The target is a cupin domain-containing protein from Halorientalis, possibly just one domain of it.

Target sequence: MDHVSLEDMENHPRVADVQKHATEPLNLADMALNYYELAPGDSFSGGLHTHMNQEEVFLVMEGTATFQTKDDEIEVGANEIVRFAPGEYQEGRNDGDERVRAVAMGAPQDAGETRSALPCQECGAEYHIVEITADGVELTCPECGNEVEM

Starting binder sequence: RKSPVTPRVAREYFERYGDPWFTAKLLAHIAKYVDELSDEDREIFEELSRLVEEAIEERRARR

Here is the predicted structure of the unmutated complex.
């Protein structure tokens, strides 16, 4: 049995005011679990993306998040849940004026290839492959190799 | 070094998905290379910047 308080977990703010990863403190083997707090204007991901091997579920505990797909937007409020299949593009944002608290869950733990919806300017490919590095986020076109550093 | 993102691609993204916050991030990257843009691309960059700011203000004002 492994147990941790959110207060004791390390904060890794990137595009969300609060982002906490449960994998290490809970020794998670088969899933990912992350806690988020979004100030107004924050995002869970910082862009429209997908995980090719992982379904992802968001449980909103407080406030209302806007989730955009390639085709639609929906609002997900407190005590509501949304799921994205592997390969389904999504971005959750706080477009409101109240704080959002949420838990994101993913399975399997290995998300596989992560793709950004940003088109390639060099060859017109529909997406870039995402890598998160120590220095930021790196996007690579799978067709021509064009690189974008964000 | 060339901009990894052009104003035309950023405009295409904004027109398709309407995400002004992410489009603003693209514009911030483009701004590093503004002196290397063609006159046409510079005009796109400037107009898109105005549209994105207006879209953010509109979403904030909906409350």
């Amino acid at each position: 049995m492994d147990h941790v308080s959110l207060e004791d977990m390390e904060n890794h703010p990137r595009v969300a005011d609060v982002q906490k990863h449960a994998t290490e403190p809970l020794n998670l083997a088969d899933m990912a679990l992350n806690y988020y707090e979004l100030a107004p204007g924050d995002s869970f991901s910082g862009g429209l993306h997908t995980h090719m091997n992982q379904e992802e579920v968001f449980l909103v505990m407080e406030g209302t998040a806007t989730f955009q797909t390639k085709d639609d937007e929906i609002e997900v409020g407190a005590n509501e849940i949304v799921r994205f299949a592997p390969g389904e593009y999504q971005e959750g944002r706080n477009d409101g004026d109240e704080r959002v608290r949420a838990v994101a869950m993913g399975a399997p733990q290995d998300a596989g290839e992560t793709r950004s919806a940003l088109p390639c300017q060099e060859c017109g490919a529909e997406y870039h492959i995402v890598e998160i590095t120590a220095d930021g986020v790196e996007l690579t076109c799978p067709e021509c190799g064009n690189e974008v550093e964000m | 070094r060339k901009s990894p993102v052009t104003p035309r691609v950023a405009r295409e993204y904004f027109e398709r998905y309407g995400d002004p916050w992410f489009t603003a991030k693209l514009l911030a990257h483009i701004a590093k290379y503004v002196d290397e843009l063609s006159d046409e691309d510079r005009e796109i960059f400037e107009e898109l910047s105005r549209l994105v700011e207006e879209a953010i203000e509109e979403r904030r004002a909906r409350r």

All the structures and effects we discuss are computed predictions, and real binding may differ.

## V9Q and L26Y

We begin with two replacements in the binder. V9, in helix 1, rests against the target's L118, P119 and Q121, while L26, in helix 2, meets its L118 and M150. Carrying V9Q and L26Y, the binder is predicted to interact far more weakly than the starting design, which remains the current lead. The variant has no reliable placement. A polar amide or a bulky ring may disturb this greasy patch, but we cannot say which.

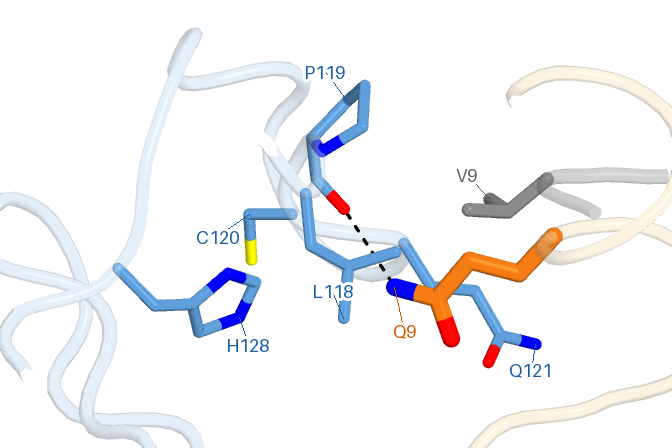
V9Q near target L118, P119 and Q121, with the old side chain gray, the new one orange and target residues blue. These views use one predicted model apiece and draw its polar contacts as dashes; the text follows the consensus of the predictions, so the two can differ.

## R63G

The binder's last residue, R63, lies against the target's G96. With R63G, the modelled association seems to hold, and the current lead stays. Glycine only grazes target D97, so the arginine's contact probably adds little.

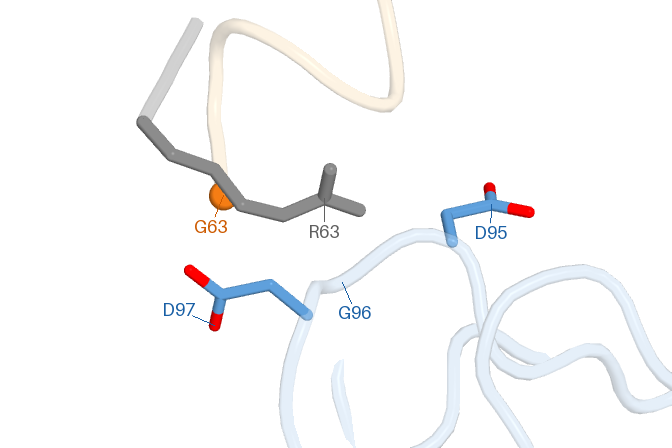
R63G beside target D95, G96 and D97.

## T6E

T6, in the binder's opening loop, touches the target's Q121 and hydrogen-bonds to it through the backbone. For T6E, the predicted binding verdict is favorable, and this becomes the current lead.

Glutamate keeps both contacts, despite a like charge nearby in target E122. The gain may come from its neighbors: binder K2 forms a salt bridge with target E138, and binder S3 gains hydrogen bonds to target Q121 and E147. Meanwhile, binder L26 loses touch with target L118.

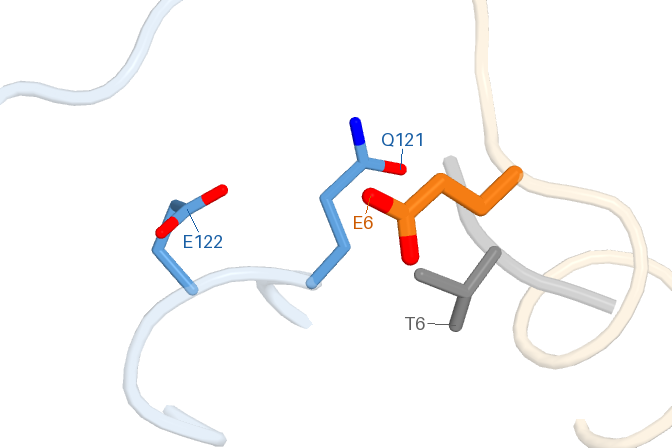
T6E next to target Q121 and E122.

## R8Q and D19L

Binder R8 hydrogen-bonds to the backbone of the target's Q121. D19, in the loop between helices 1 and 2, forms a salt bridge with target R93, close to E91. With R8Q and D19L, computed binding comes out far weaker than for the current lead, and we keep neither. No dependable binding arrangement emerges. Both replacements remove a charge, and this variant cannot separate their effects.

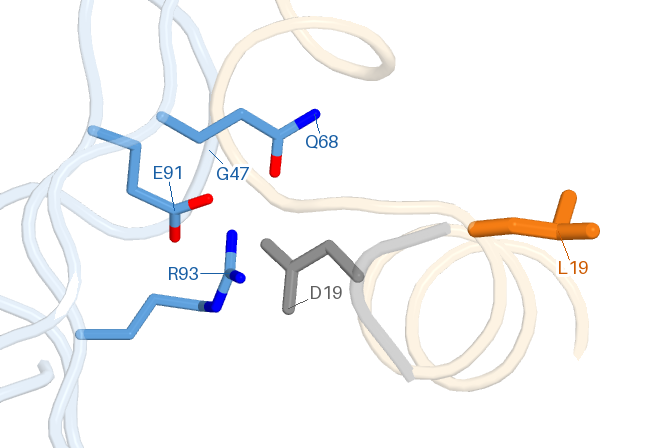
D19L, with the variant overlaid on the earlier design's pose, near target Q68, E91 and R93.

## D19L

Now we replace only D19, the partner of the target's R93. The D19L variant's predicted affinity is far lower than that of the current lead, so it is dropped. Again the binder finds no convincing position. Leucine is similar in size to aspartate but cannot pair with arginine, which suggests that the salt bridge is an anchor. This replacement alone could account for the previous result.

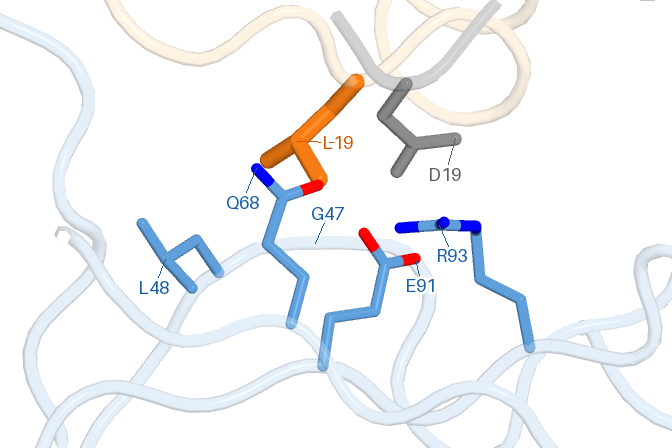
D19L among target G47, L48, Q68, E91 and R93.

## R62K

R62, at the end of the binder's helix 3, has no lasting contact with the target. Carrying R62K, the binder forms a modelled interaction that about matches that of the current lead, which stays. Lysine makes no steady contact either, as we might expect of a conservative swap at the periphery.

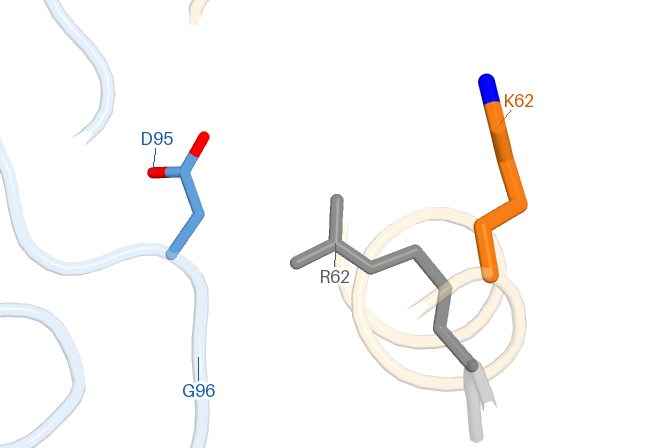
R62K near target D95 and G96.

## S3Q

Binder S3 pairs its backbone with the target's strand at E147 and E149, and also hydrogen-bonds to target Q121 and the E147 backbone. With S3Q, the predicted association seems to improve, and we take it as the current lead. Glutamine preserves the backbone pairing. Its longer side chain may suit this polar edge, but the contacts here do not clearly explain the gain.

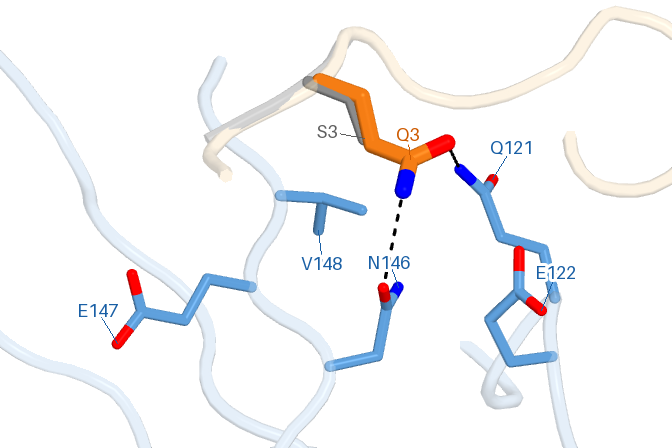
S3Q with target Q121, E122, N146, E147 and V148.

## P4R and K25Y

Binder P4 makes a backbone hydrogen bond to the target's Q121, while K25, in helix 2, has no steady partner. Looking at P4R and K25Y, the computed binding verdict is favorable, and both enter the current lead.

Arginine retains the backbone bond, and tyrosine settles against target V15 and M150. Binder V5 also reaches M150 as F22 leaves it, and binder E12 meets target P119. The ring may bury more nonpolar surface, and a positive charge may suit this acidic region, but neither replacement can take sole credit.

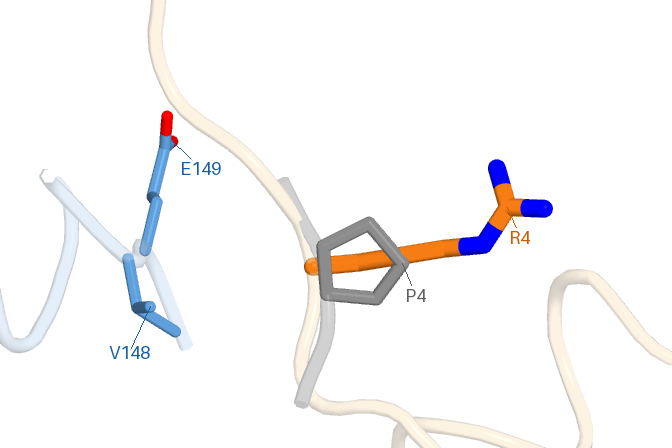
P4R alongside target V148 and E149.

## E6Q and D19Y

Binder E6 contacts the target's Q121, near E122, and binder D19 pairs with target R93. With E6Q and D19Y, predicted binding comes out far weaker, leaving the current lead unchanged. Glutamine keeps the Q121 contacts, but tyrosine lies against target Q68 and the salt bridge is gone. Given the D19L result, that loss is the likelier cause.

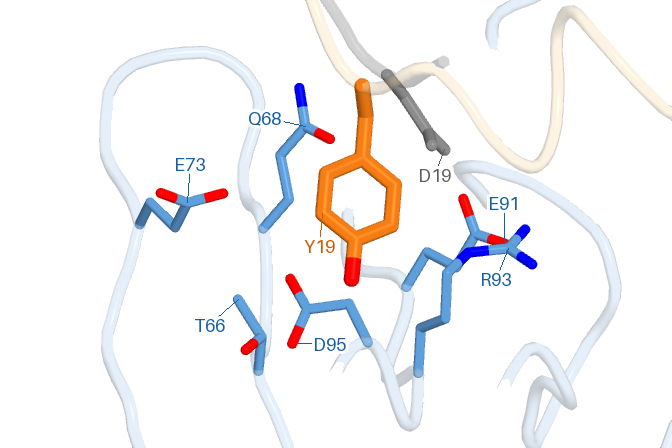
D19Y near target Q68, E91 and R93.

## K2L and V5A

In the opening loop, binder K2 forms a salt bridge with the target's E138 and touches E149, while V5 leans on target M150. The K2L and V5A variant's expected affinity is lower than that of the current lead, and we discard it. Leucine lies along target E147, V148 and E149, while alanine just brushes Q121 and V148. Losing the charge pair, the valine contact, or both could be responsible.

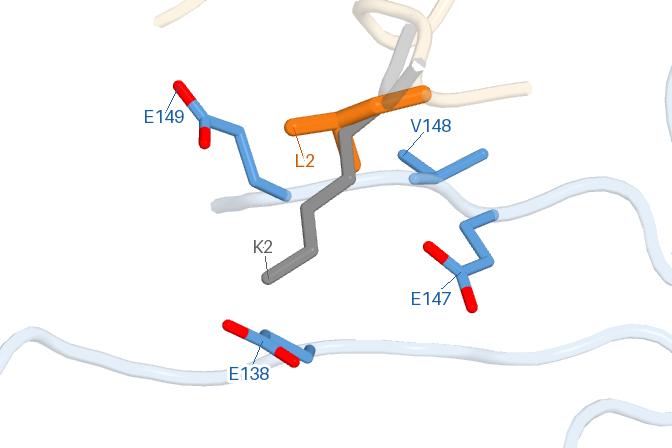
K2L by target E138, E147, V148 and E149.

## R8E

Binder R8, in helix 1, rests against the target's Q121 and hydrogen-bonds to its backbone. Carrying R8E, the binder is predicted to interact about as well as the current lead, which we retain. Glutamate has no persistent target contact. Since even a charge reversal is tolerated, the arginine's contacts appear dispensable.

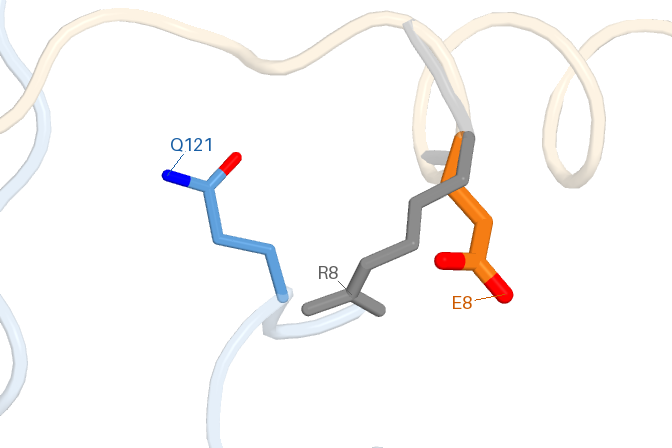
R8E near target Q121.

## V9S and D19Y

Binder V9 now touches the target's P119 and Q121, and D19 still pairs with target R93. With V9S and D19Y, the modelled association seems to deteriorate sharply, so neither goes forward. The complex cannot be placed with any certainty. The lost salt bridge could explain this, leaving the cost of a small polar serine at position 9 unknown.

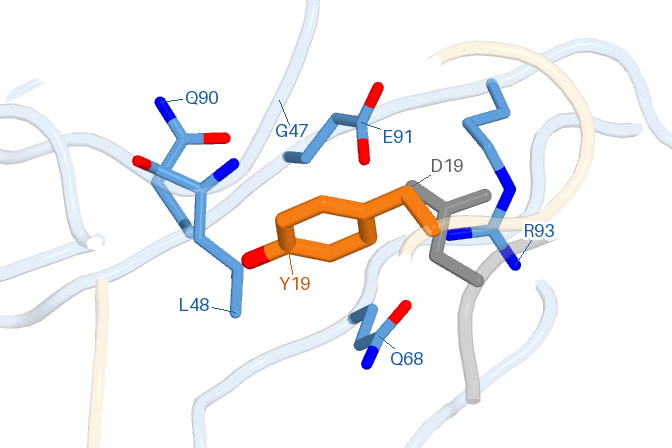
D19Y, with the variant superimposed on the earlier design's pose, near target Q68, E91 and R93.

## E6T and W21P

Binder E6 holds the target's Q121, close to the negative E122. W21, at the start of helix 2, covers target G41, R93 and D95. For E6T and W21P, the predicted binding verdict is favorable, and the pair joins the current lead.

Threonine keeps the Q121 contacts without the like-charge neighbor. Proline touches only R93, and binder Y13 gains target P119. Proline often suits a helix's first turn and may steady the loop carrying D19. Still, threonine fared worse than glutamate earlier, so context may matter, and we cannot divide the credit.

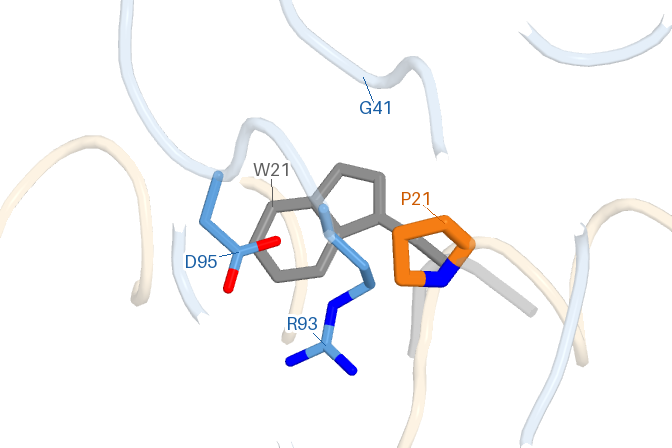
W21P facing target G41, R93 and D95.

## L26E

Binder L26 sits against the target's M150. With L26E, computed binding comes out weaker than for the current lead, so leucine stays. Glutamate makes only glancing contact with target L118 and M150. A charged group is probably a poor match for these hydrophobic side chains.

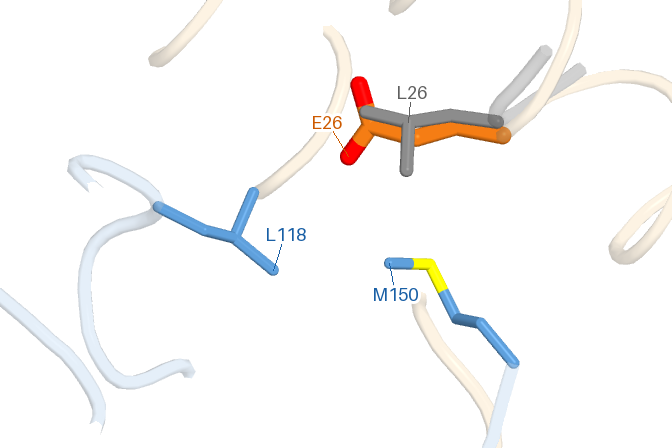
L26E opposite target L118 and M150.

## K2Y and Y17E

Binder K2 pairs with the target's E138. Y17, at the end of helix 1, nestles against target L48, K70 and A117, with a backbone hydrogen bond to Q68. The K2Y and Y17E variant's predicted affinity is far lower, and the current lead stands.

Y2 trades the salt bridge for a hydrogen bond to E138. E17 gains a salt bridge with K70 but loses A117, and binder V9 loses target L118. The new charge pair apparently cannot make up for the missing ring, the missing lysine, or both.

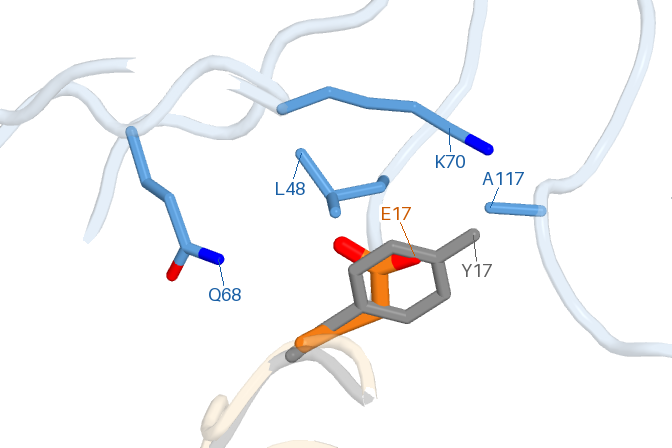
Y17E among target L48, Q68, K70 and A117.

## E12F

Binder E12, in helix 1, touches the target's P119. Carrying E12F, the binder forms a modelled interaction weaker than that of the current lead, and glutamate is kept. Phenylalanine also touches P119, but binder Y13 no longer does. The new ring may simply displace a useful neighbor.

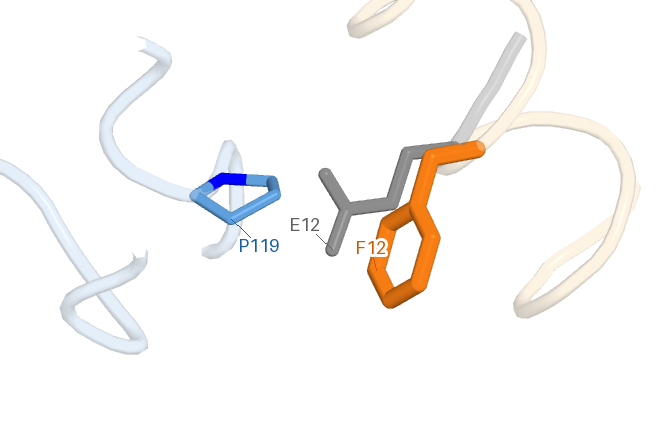
E12F against target P119.

## What this target wants

The best design overall comes from the E6T and W21P variant, and its predicted binding is far better than at the start. It carries S3Q, P4R, W21P and K25Y, with threonine restored at position 6.

Final binder sequence: RKQRVTPRVAREYFERYGDPPFTAYLLAHIAKYVDELSDEDREIFEELSRLVEEAIEERRARR

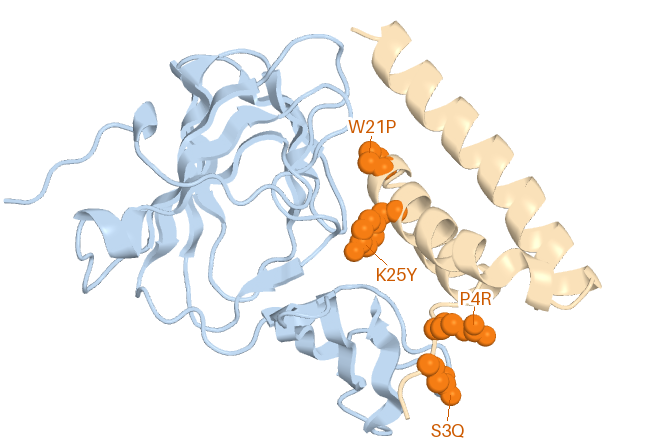
The whole final complex, with the target pale blue, the binder pale orange and side chains that differ from the start as orange spheres.

Most clearly, the predictions favor aspartate at binder position 19, paired with the target's R93. Every variant with leucine or tyrosine there fares far worse.

They also favor nonpolar contact in two places: binder V9 and Y13 against the target's L118 and P119, with Y17 beside L48 and A117, and binder Y25 and L26 against target M150. Avoid glutamate at 26 and phenylalanine at 12. The case for V9, Y17 and Y25 is less direct, since each changes only alongside another residue, as does the proline favored at 21.

In the opening loop, the predictions favor glutamine at 3, which in the final design pairs with the target's strand and hydrogen-bonds to its Q121, E122 and N146. Binder positions 4 and 6 hold target Q121 through their backbones, and a lysine at 2 facing target E138 looks worth preserving. Binder positions 8, 62 and 63 appear to leave room for change.